# Fitting a nanobody to the helices of a DUF2935 protein

A glutamate sits among aromatic and aliphatic side chains on the helical face of our target, a DUF2935 domain-containing protein from Eubacteriales. We follow a nanobody against this face, comparing each variant with the current lead, the best design so far. All structures and binding effects are computed predictions, with no experiments behind them.

Target sequence: MYCYTYLPSLECGLRELILWSEISSQHPVFFINVAQCLNLNLTPQIVADLNRMKNCFNSINNEARPLLSLLTYQNHIDYSLAHSTSQLMQQFLHYDQELLAFIQHLKAYGQNQPVWQTLVSHIENEQIYMYRLISTLREQIFQSQQPPNMMPPKPP

Starting nanobody: QVQLVESGGGLVQAGGSLRLSCAASGFTSSNNSPHWYRQAPGKEREWVAAIYTFFTREHYADSVKGRFTISRDNAKNTVYLQMNSLKPEDTAVYYCNVLSIDPSNDIYHYWGQGTQVTVSA

In silico complex, binder last:
Amino acid sequence: MYCYTYLPSLECGLRELILWSEISSQHPVFFINVAQCLNLNLTPQIVADLNRMKNCFNSINNEARPLLSLLTYQNHIDYSLAHSTSQLMQQFLHYDQELLAFIQHLKAYGQNQPVWQTLVSHIENEQIYMYRLISTLREQIFQSQQPPNMMPPKPP
Amino acid sequence: QVQLVESGGGLVQAGGSLRLSCAASGFTSSNNSPHWYRQAPGKEREWVAAIYTFFTREHYADSVKGRFTISRDNAKNTVYLQMNSLKPEDTAVYYCNVLSIDPSNDIYHYWGQGTQVTVSA
């Protein structure tokens, strides 16, 4: 579901956050599994760091799902739900930036392995896209909370 | 605007030491994970070291492990690369790099101008 039509909705923002936090939690697993298949020797420290990042994105997903359930069950929006969603989005943006920095380290592994370099670059581009998307949705939620003159967001 | 200024390079004999500095300014947040890269003449830029705030702190390229140490001083917003037991193979221009977010929510990699390190035999 993509929320850049007429007006952004809190529900649409939560659904995107749930989707992309799940995908982001899978990316560290892809790195670990593909490196193993390619016989790239990721150190135990790198594997542990990747698992920590997986858990960070899983935590956001686990916190976002109850908010969506409460929103759809109550069938109304209040400012407390919007605030909680905005805080989770900020947390996502923080972990996304940390992962993007760590991906630079991962590129040093398998420099002569085109499958590895393609995977790492693809995931990097997806995390950049997610950053822009979640940033835009978070700003739109703030605008929905305050009834000012709405400006369309820039497309990704 | 983000600015990175490297310093501390110079000429040193093999086995010697140098300490590089990267002074950073213009960040809208303190969230960064500085990296050091180097580029020898006629070669591609290669990653050397990084220090993270969220992940395990310090990571090094195999070619420099045990000889180089990355550290940071958050009060001065400065990152250091202590280089010991220098070899002629370490001769390169050294660059620092950070990932930053500008006010329009764009993600950029920022590079300093570089500092020359020359290790004579």

Numbering is sequential along each chain, without an antibody scheme. That glutamate is the target's Glu98, and the nanobody's CDR2 loop initially meets it with Thr53, Phe54 and Phe55. CDR1 lies alongside, while CDR3 reaches toward target Tyr131 and Arg132.

## 1. N105D and D106W

Q: What do N105D and D106W do in CDR3?

A: The modelled interaction gets weaker. Asp106's salt bridge with target Arg132 gives way to tryptophan packing. Asp105 gains a backbone hydrogen bond to that arginine, apparently too little compensation.

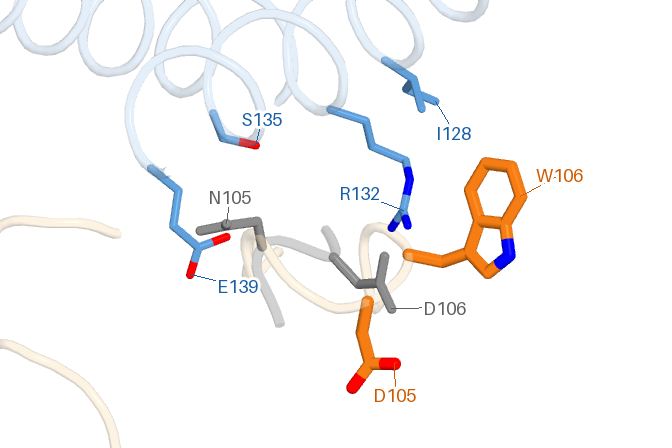
N105D and D106W, with old side chains gray, new ones orange, and target Ile128, Arg132 and Ser135 blue. Here and below, any dashes link polar atoms that lie close in one sampled model; some don't hold up in repeat predictions, and the text doesn't count them.

## 2. N31K

Q: How does N31K in CDR1 fare?

A: It weakens the modelled interaction. Asn31 hydrogen-bonds to target Gln97, which the longer, charged lysine only grazes. The nanobody's Asn32 picks up a bond to Gln97, so the contacts only partly explain the loss.

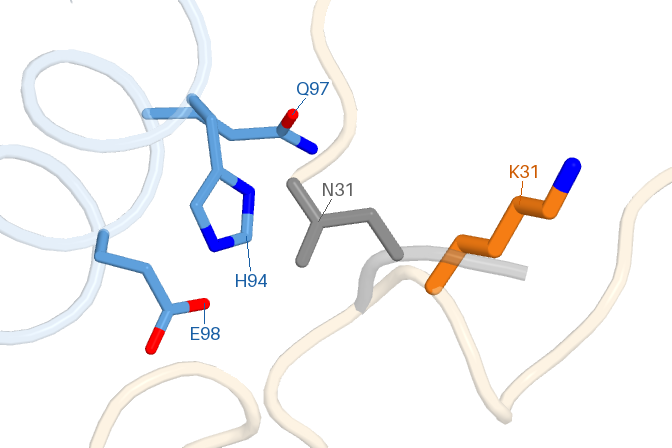
N31K beside target His94, Gln97 and Glu98.

## 3. F54E

Q: What happens when F54E puts an acid in CDR2?

A: The modelled interaction gets much weaker. Phe54 rests against target Arg52, Met53, Cys56, Tyr95 and Glu98, whereas the variant cannot be placed reliably. A negative charge probably suits neither the greasy patch nor Glu98.

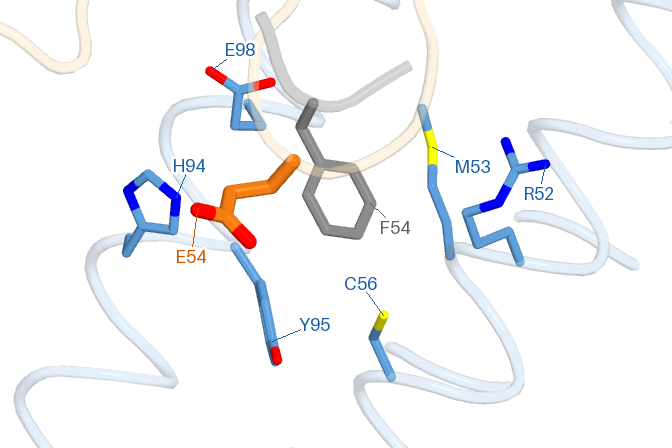
F54E among target Arg52, Met53, Tyr95 and Glu98.

## 4. F55W and S100T

Q: What about F55W in CDR2 with S100T in CDR3?

A: The pair greatly weakens the modelled interaction, leaving the pose uncertain. Phe55 nestles against target Met53, Leu99 and Phe102, where tryptophan may be too bulky. Ser100 has no stable contact, though its mutation could contribute.

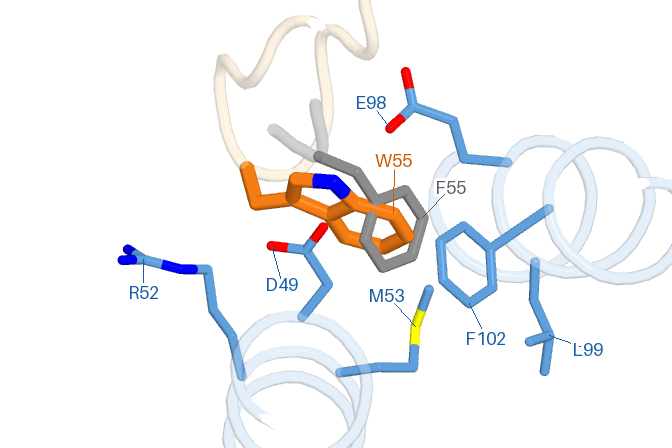
F55W among target Met53, Glu98, Leu99 and Phe102.

## 5. F54I and F55L

Q: What if F54I and F55L make both CDR2 phenylalanines aliphatic?

A: The modelled interaction gets stronger, and this variant becomes the current lead. Ile54 keeps target Met53 and Tyr95 and adds His94, while Leu55 retains Met53 and Phe102. Both gain backbone hydrogen bonds to target Glu98, and Ile54 also to Arg52. Smaller hydrophobic side chains may let the loop settle closer, though neither mutation is tested alone.

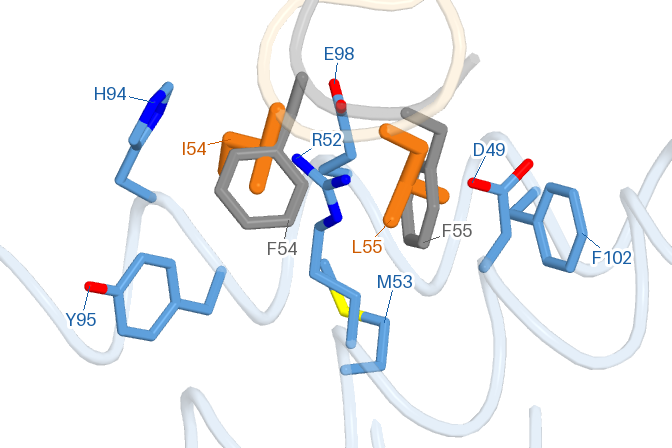
F54I and F55L with target Arg52, Met53, Tyr95, Glu98 and Phe102.

## 6. R57S

Q: Further along CDR2, what does R57S change?

A: It strengthens the modelled interaction and joins the current lead. Arg57 has no lasting partner, but serine's short hydroxyl side chain hydrogen-bonds to target Asp49. The loop seems to adjust: Leu55 gains a backbone bond to target Arg52, while Thr53 loses its bond to target Glu98.

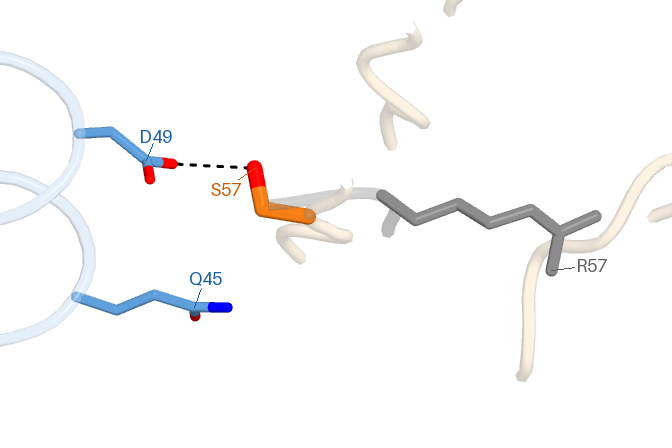
R57S near target Gln45 and Asp49.

## 7. I107V

Q: What is the effect of I107V in CDR3?

A: The modelled interaction is essentially unchanged, so Ile107 stays. Isoleucine leans on target Tyr131 and valine on Ile128, plausibly an even exchange of hydrophobic contacts.

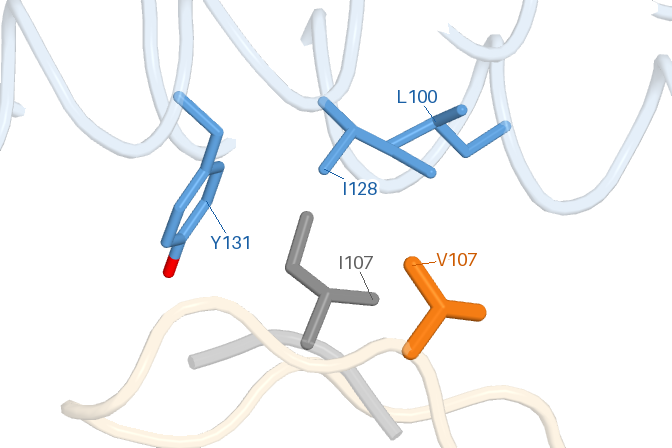
I107V with target Leu100, Ile128 and Tyr131.

## 8. Y52F and L99V

Q: How do Y52F in CDR2 and L99V in CDR3 play out?

A: A stronger modelled interaction carries both into the current lead. Phe52 keeps tyrosine's contacts with target Glu98, Ala101 and Phe102, suggesting the hydroxyl is dispensable. Val99 gives up a backbone bond to target Gln97 but touches Ala101 and Gln104 as well as Leu100. The nanobody's Ile101 and Tyr108 also gain packing. Either mutation could be responsible.

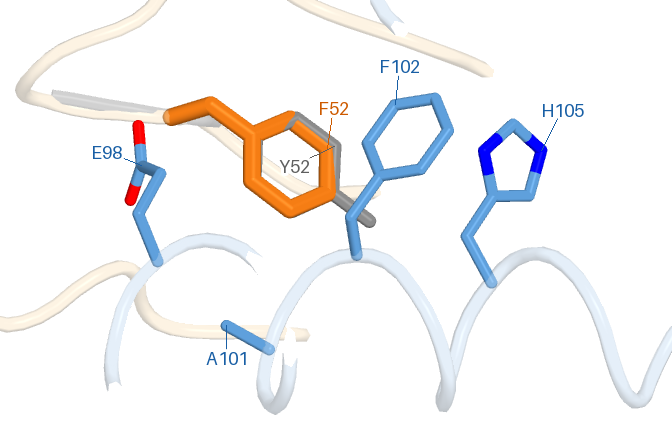
Y52F against target Glu98, Ala101 and Phe102.

## 9. N31K and V99Q

Q: What comes of pairing N31K with V99Q?

A: The modelled interaction becomes far weaker. Lys31 loses asparagine's contact with target His94. Gln99 hydrogen-bonds to target Gln104 but gives up valine's packing there and on Ala101. Since N31K already hurts in an earlier background, glutamine's share is unclear.

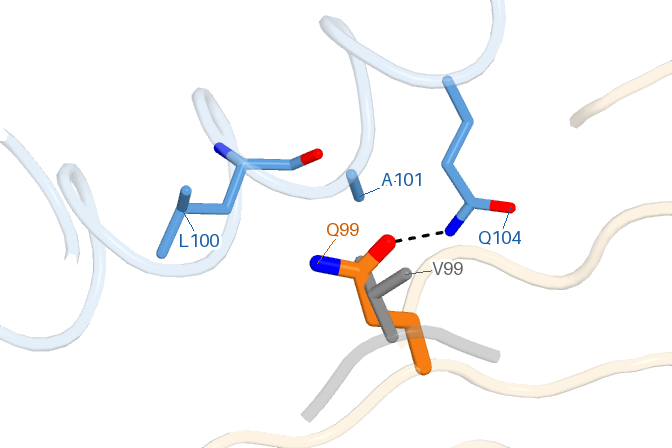
V99Q beside target Leu100, Ala101 and Gln104.

## 10. L55A and D106Y

Q: Where do L55A and D106Y take the design?

A: To a much weaker modelled interaction, with no dependable pose. Alanine probably cannot fill Leu55's space against target Met53 and Phe102. Asp106 only brushes target Arg132 in the current lead, but tyrosine there may also matter.

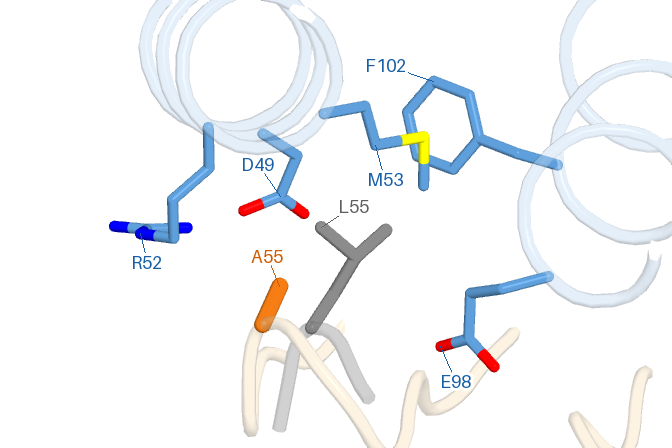
L55A among target Arg52, Met53, Glu98 and Phe102.

## 11. F52N and H59K

Q: How does CDR2 respond to F52N and H59K?

A: The modelled interaction weakens sharply, and no clear pose emerges. Both original rings touch target Phe102, and His59 also meets target His105 and hydrogen-bonds to Asp49. A small amide and a flexible amine likely replace those flat surfaces poorly.

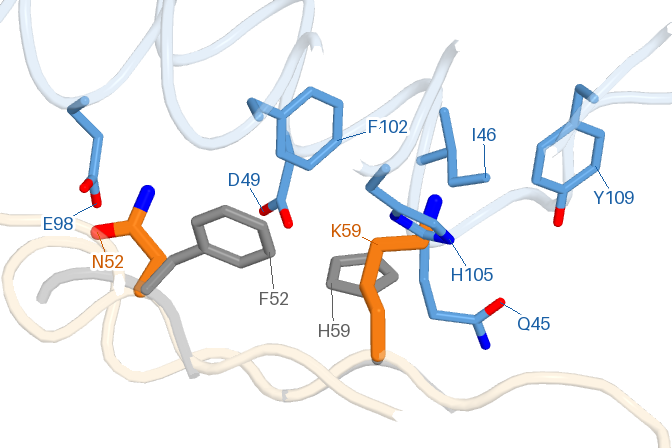
F52N and H59K laid onto the earlier pose, with target Asp49, Phe102 and His105.

## 12. N32G and I54S

Q: What follows from N32G in CDR1 with I54S in CDR2?

A: A far weaker modelled interaction, without a trustworthy placement. Glycine removes the side chain of Asn32, which bonds to target Gln97, and serine lacks Ile54's hydrophobic bulk against target His94 and Tyr95. Either loss might unsettle the interface.

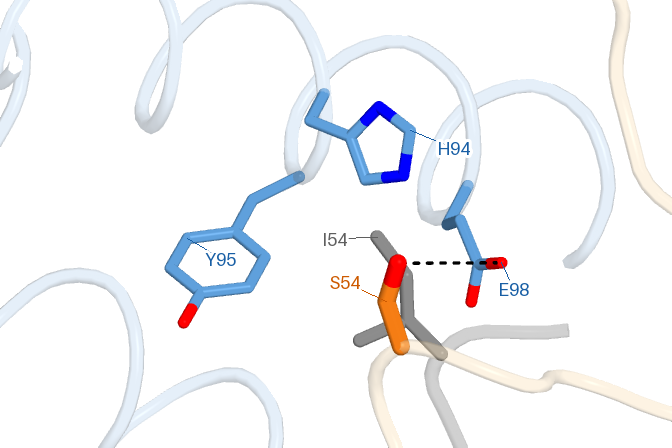
I54S beside target His94, Tyr95 and Glu98.

## 13. P103L and Y108I

Q: What do P103L and Y108I bring to CDR3?

A: They make the modelled interaction much weaker. Tyr108 lies against target Leu100, Glu124 and Ile128 and hydrogen-bonds to Gln104 and Glu124; isoleucine holds no steady contact. Leu103 also loses proline's faint touch on target Arg132 and Ser135, and may change the loop's shape.

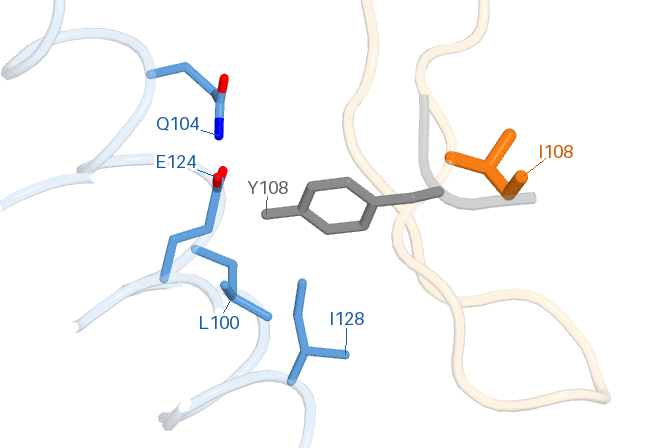
Y108I with target Leu100, Gln104, Glu124 and Ile128.

## 14. N105Y

Q: How does N105Y, in the same loop, compare?

A: The modelled interaction comes out weaker. Asn105's backbone bond to target Arg132 is replaced by ring packing on Tyr131, Arg132 and Ser135 and a hydrogen bond to Ser135. Meanwhile the nanobody's Val99 and Ile101 lose some packing, which may outweigh the local gains.

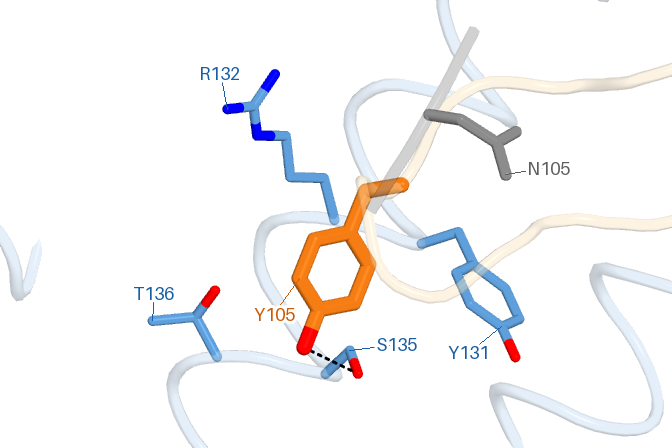
N105Y near target Tyr131, Arg132 and Ser135, with the old binder laid onto the new pose.

## 15. L55H

Q: What does L55H do on its own?

A: It leaves the modelled interaction far weaker and the pose unresolved. Leu55 combines packing on target Met53 and Phe102 with backbone bonds to Arg52 and Glu98. A flat, polar imidazole probably fits that spot badly.

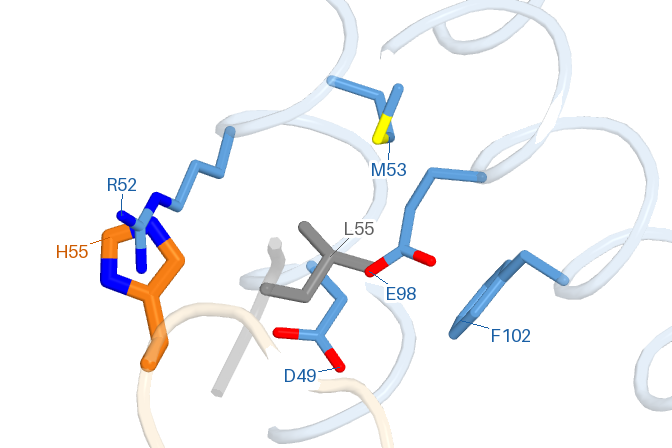
L55H laid onto the earlier pose, with target Met53, Glu98 and Phe102.

## 16. H35R and L55W

Q: And H35R in CDR1 together with L55W?

A: The modelled interaction is much weaker. Trp55 reaches target Cys56 and Leu99 but loses Asp49, Phe102 and leucine's backbone bonds, perhaps because its bulk displaces the loop. Arg35 keeps the bond to target Ala101's backbone but drops histidine's packing on Gln104 and His105.

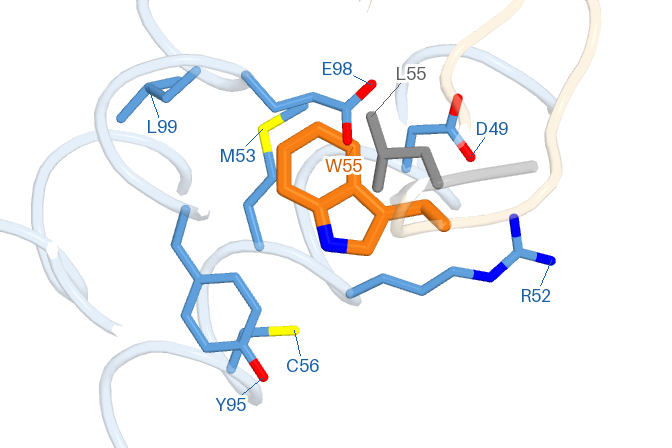
L55W among target Met53, Cys56, Glu98 and Leu99.

## 17. H35V and L55N

Q: What about H35V and L55N at the same positions?

A: These greatly weaken the modelled interaction, and the nanobody finds no convincing position. Asparagine is about leucine's size but polar, a likely mismatch for target Met53 and Phe102. Valine's side chain cannot reproduce His35's hydrogen bond to target Ala101.

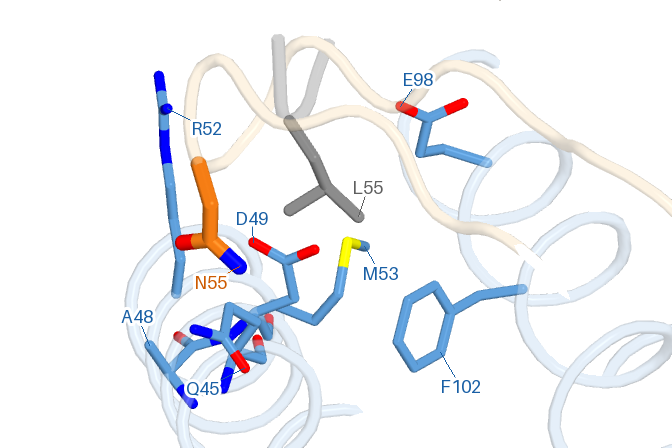
L55N laid onto the earlier pose, with target Asp49, Met53 and Phe102.

## 18. Y108V

Q: What happens with Y108V alone?

A: The modelled interaction gets far weaker. Valine keeps none of tyrosine's packing or its bonds to target Gln104 and Glu124, and the nanobody's His35 and Val99 lose contacts too. As with isoleucine here, hydrophobicity seems insufficient without tyrosine's reach and hydroxyl.

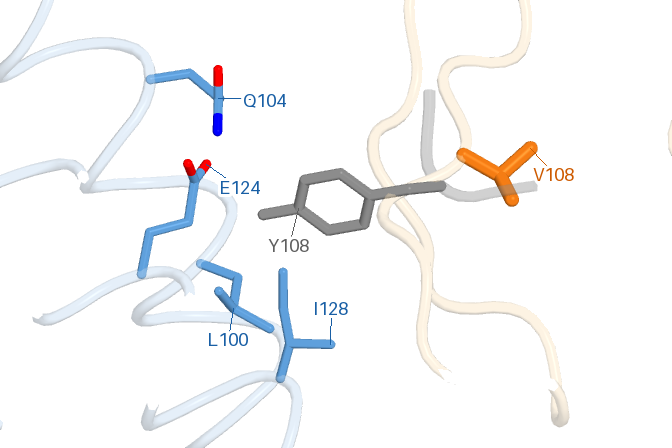
Y108V with target Leu100, Gln104, Glu124 and Ile128.

## What this target wants

The best design is variant 8, carrying Y52F, F54I, F55L, R57S and L99V. Its modelled interaction is far stronger than the starting nanobody's, and its interface is confidently predicted.

Final nanobody: QVQLVESGGGLVQAGGSLRLSCAASGFTSSNNSPHWYRQAPGKEREWVAAIFTILTSEHYADSVKGRFTISRDNAKNTVYLQMNSLKPEDTAVYYCNVVSIDPSNDIYHYWGQGTQVTVSA

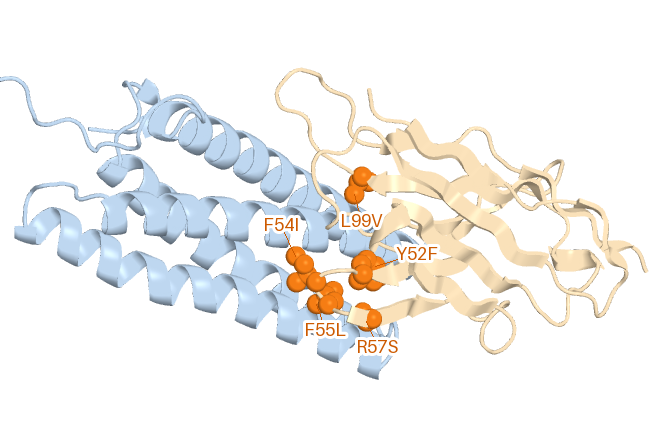
The final complex, with the target pale blue, the nanobody pale orange and mutated side chains as orange spheres.

The predictions favor a CDR2 with medium-sized aliphatic side chains, Ile54 and Leu55, and backbone hydrogen bonds to target Glu98. Around them they favor the rings of Phe52 and His59 against target Phe102, and a small polar Ser57 for target Asp49. In CDR3, the preferred design has a compact Val99 and a Tyr108 that both packs and hydrogen-bonds. In CDR1 it retains Asn31, Asn32 and His35, although the evidence for nanobody positions 32, 35, 52, 59 and 99 comes only from paired mutations.

On the nanobody, the predictions argue against glutamate at 54, histidine at 55, lysine at 31, tyrosine at 105 and short branched side chains at 108. Paired mutations also cast doubt on serine at 54 and on tiny, polar or very bulky replacements at 55.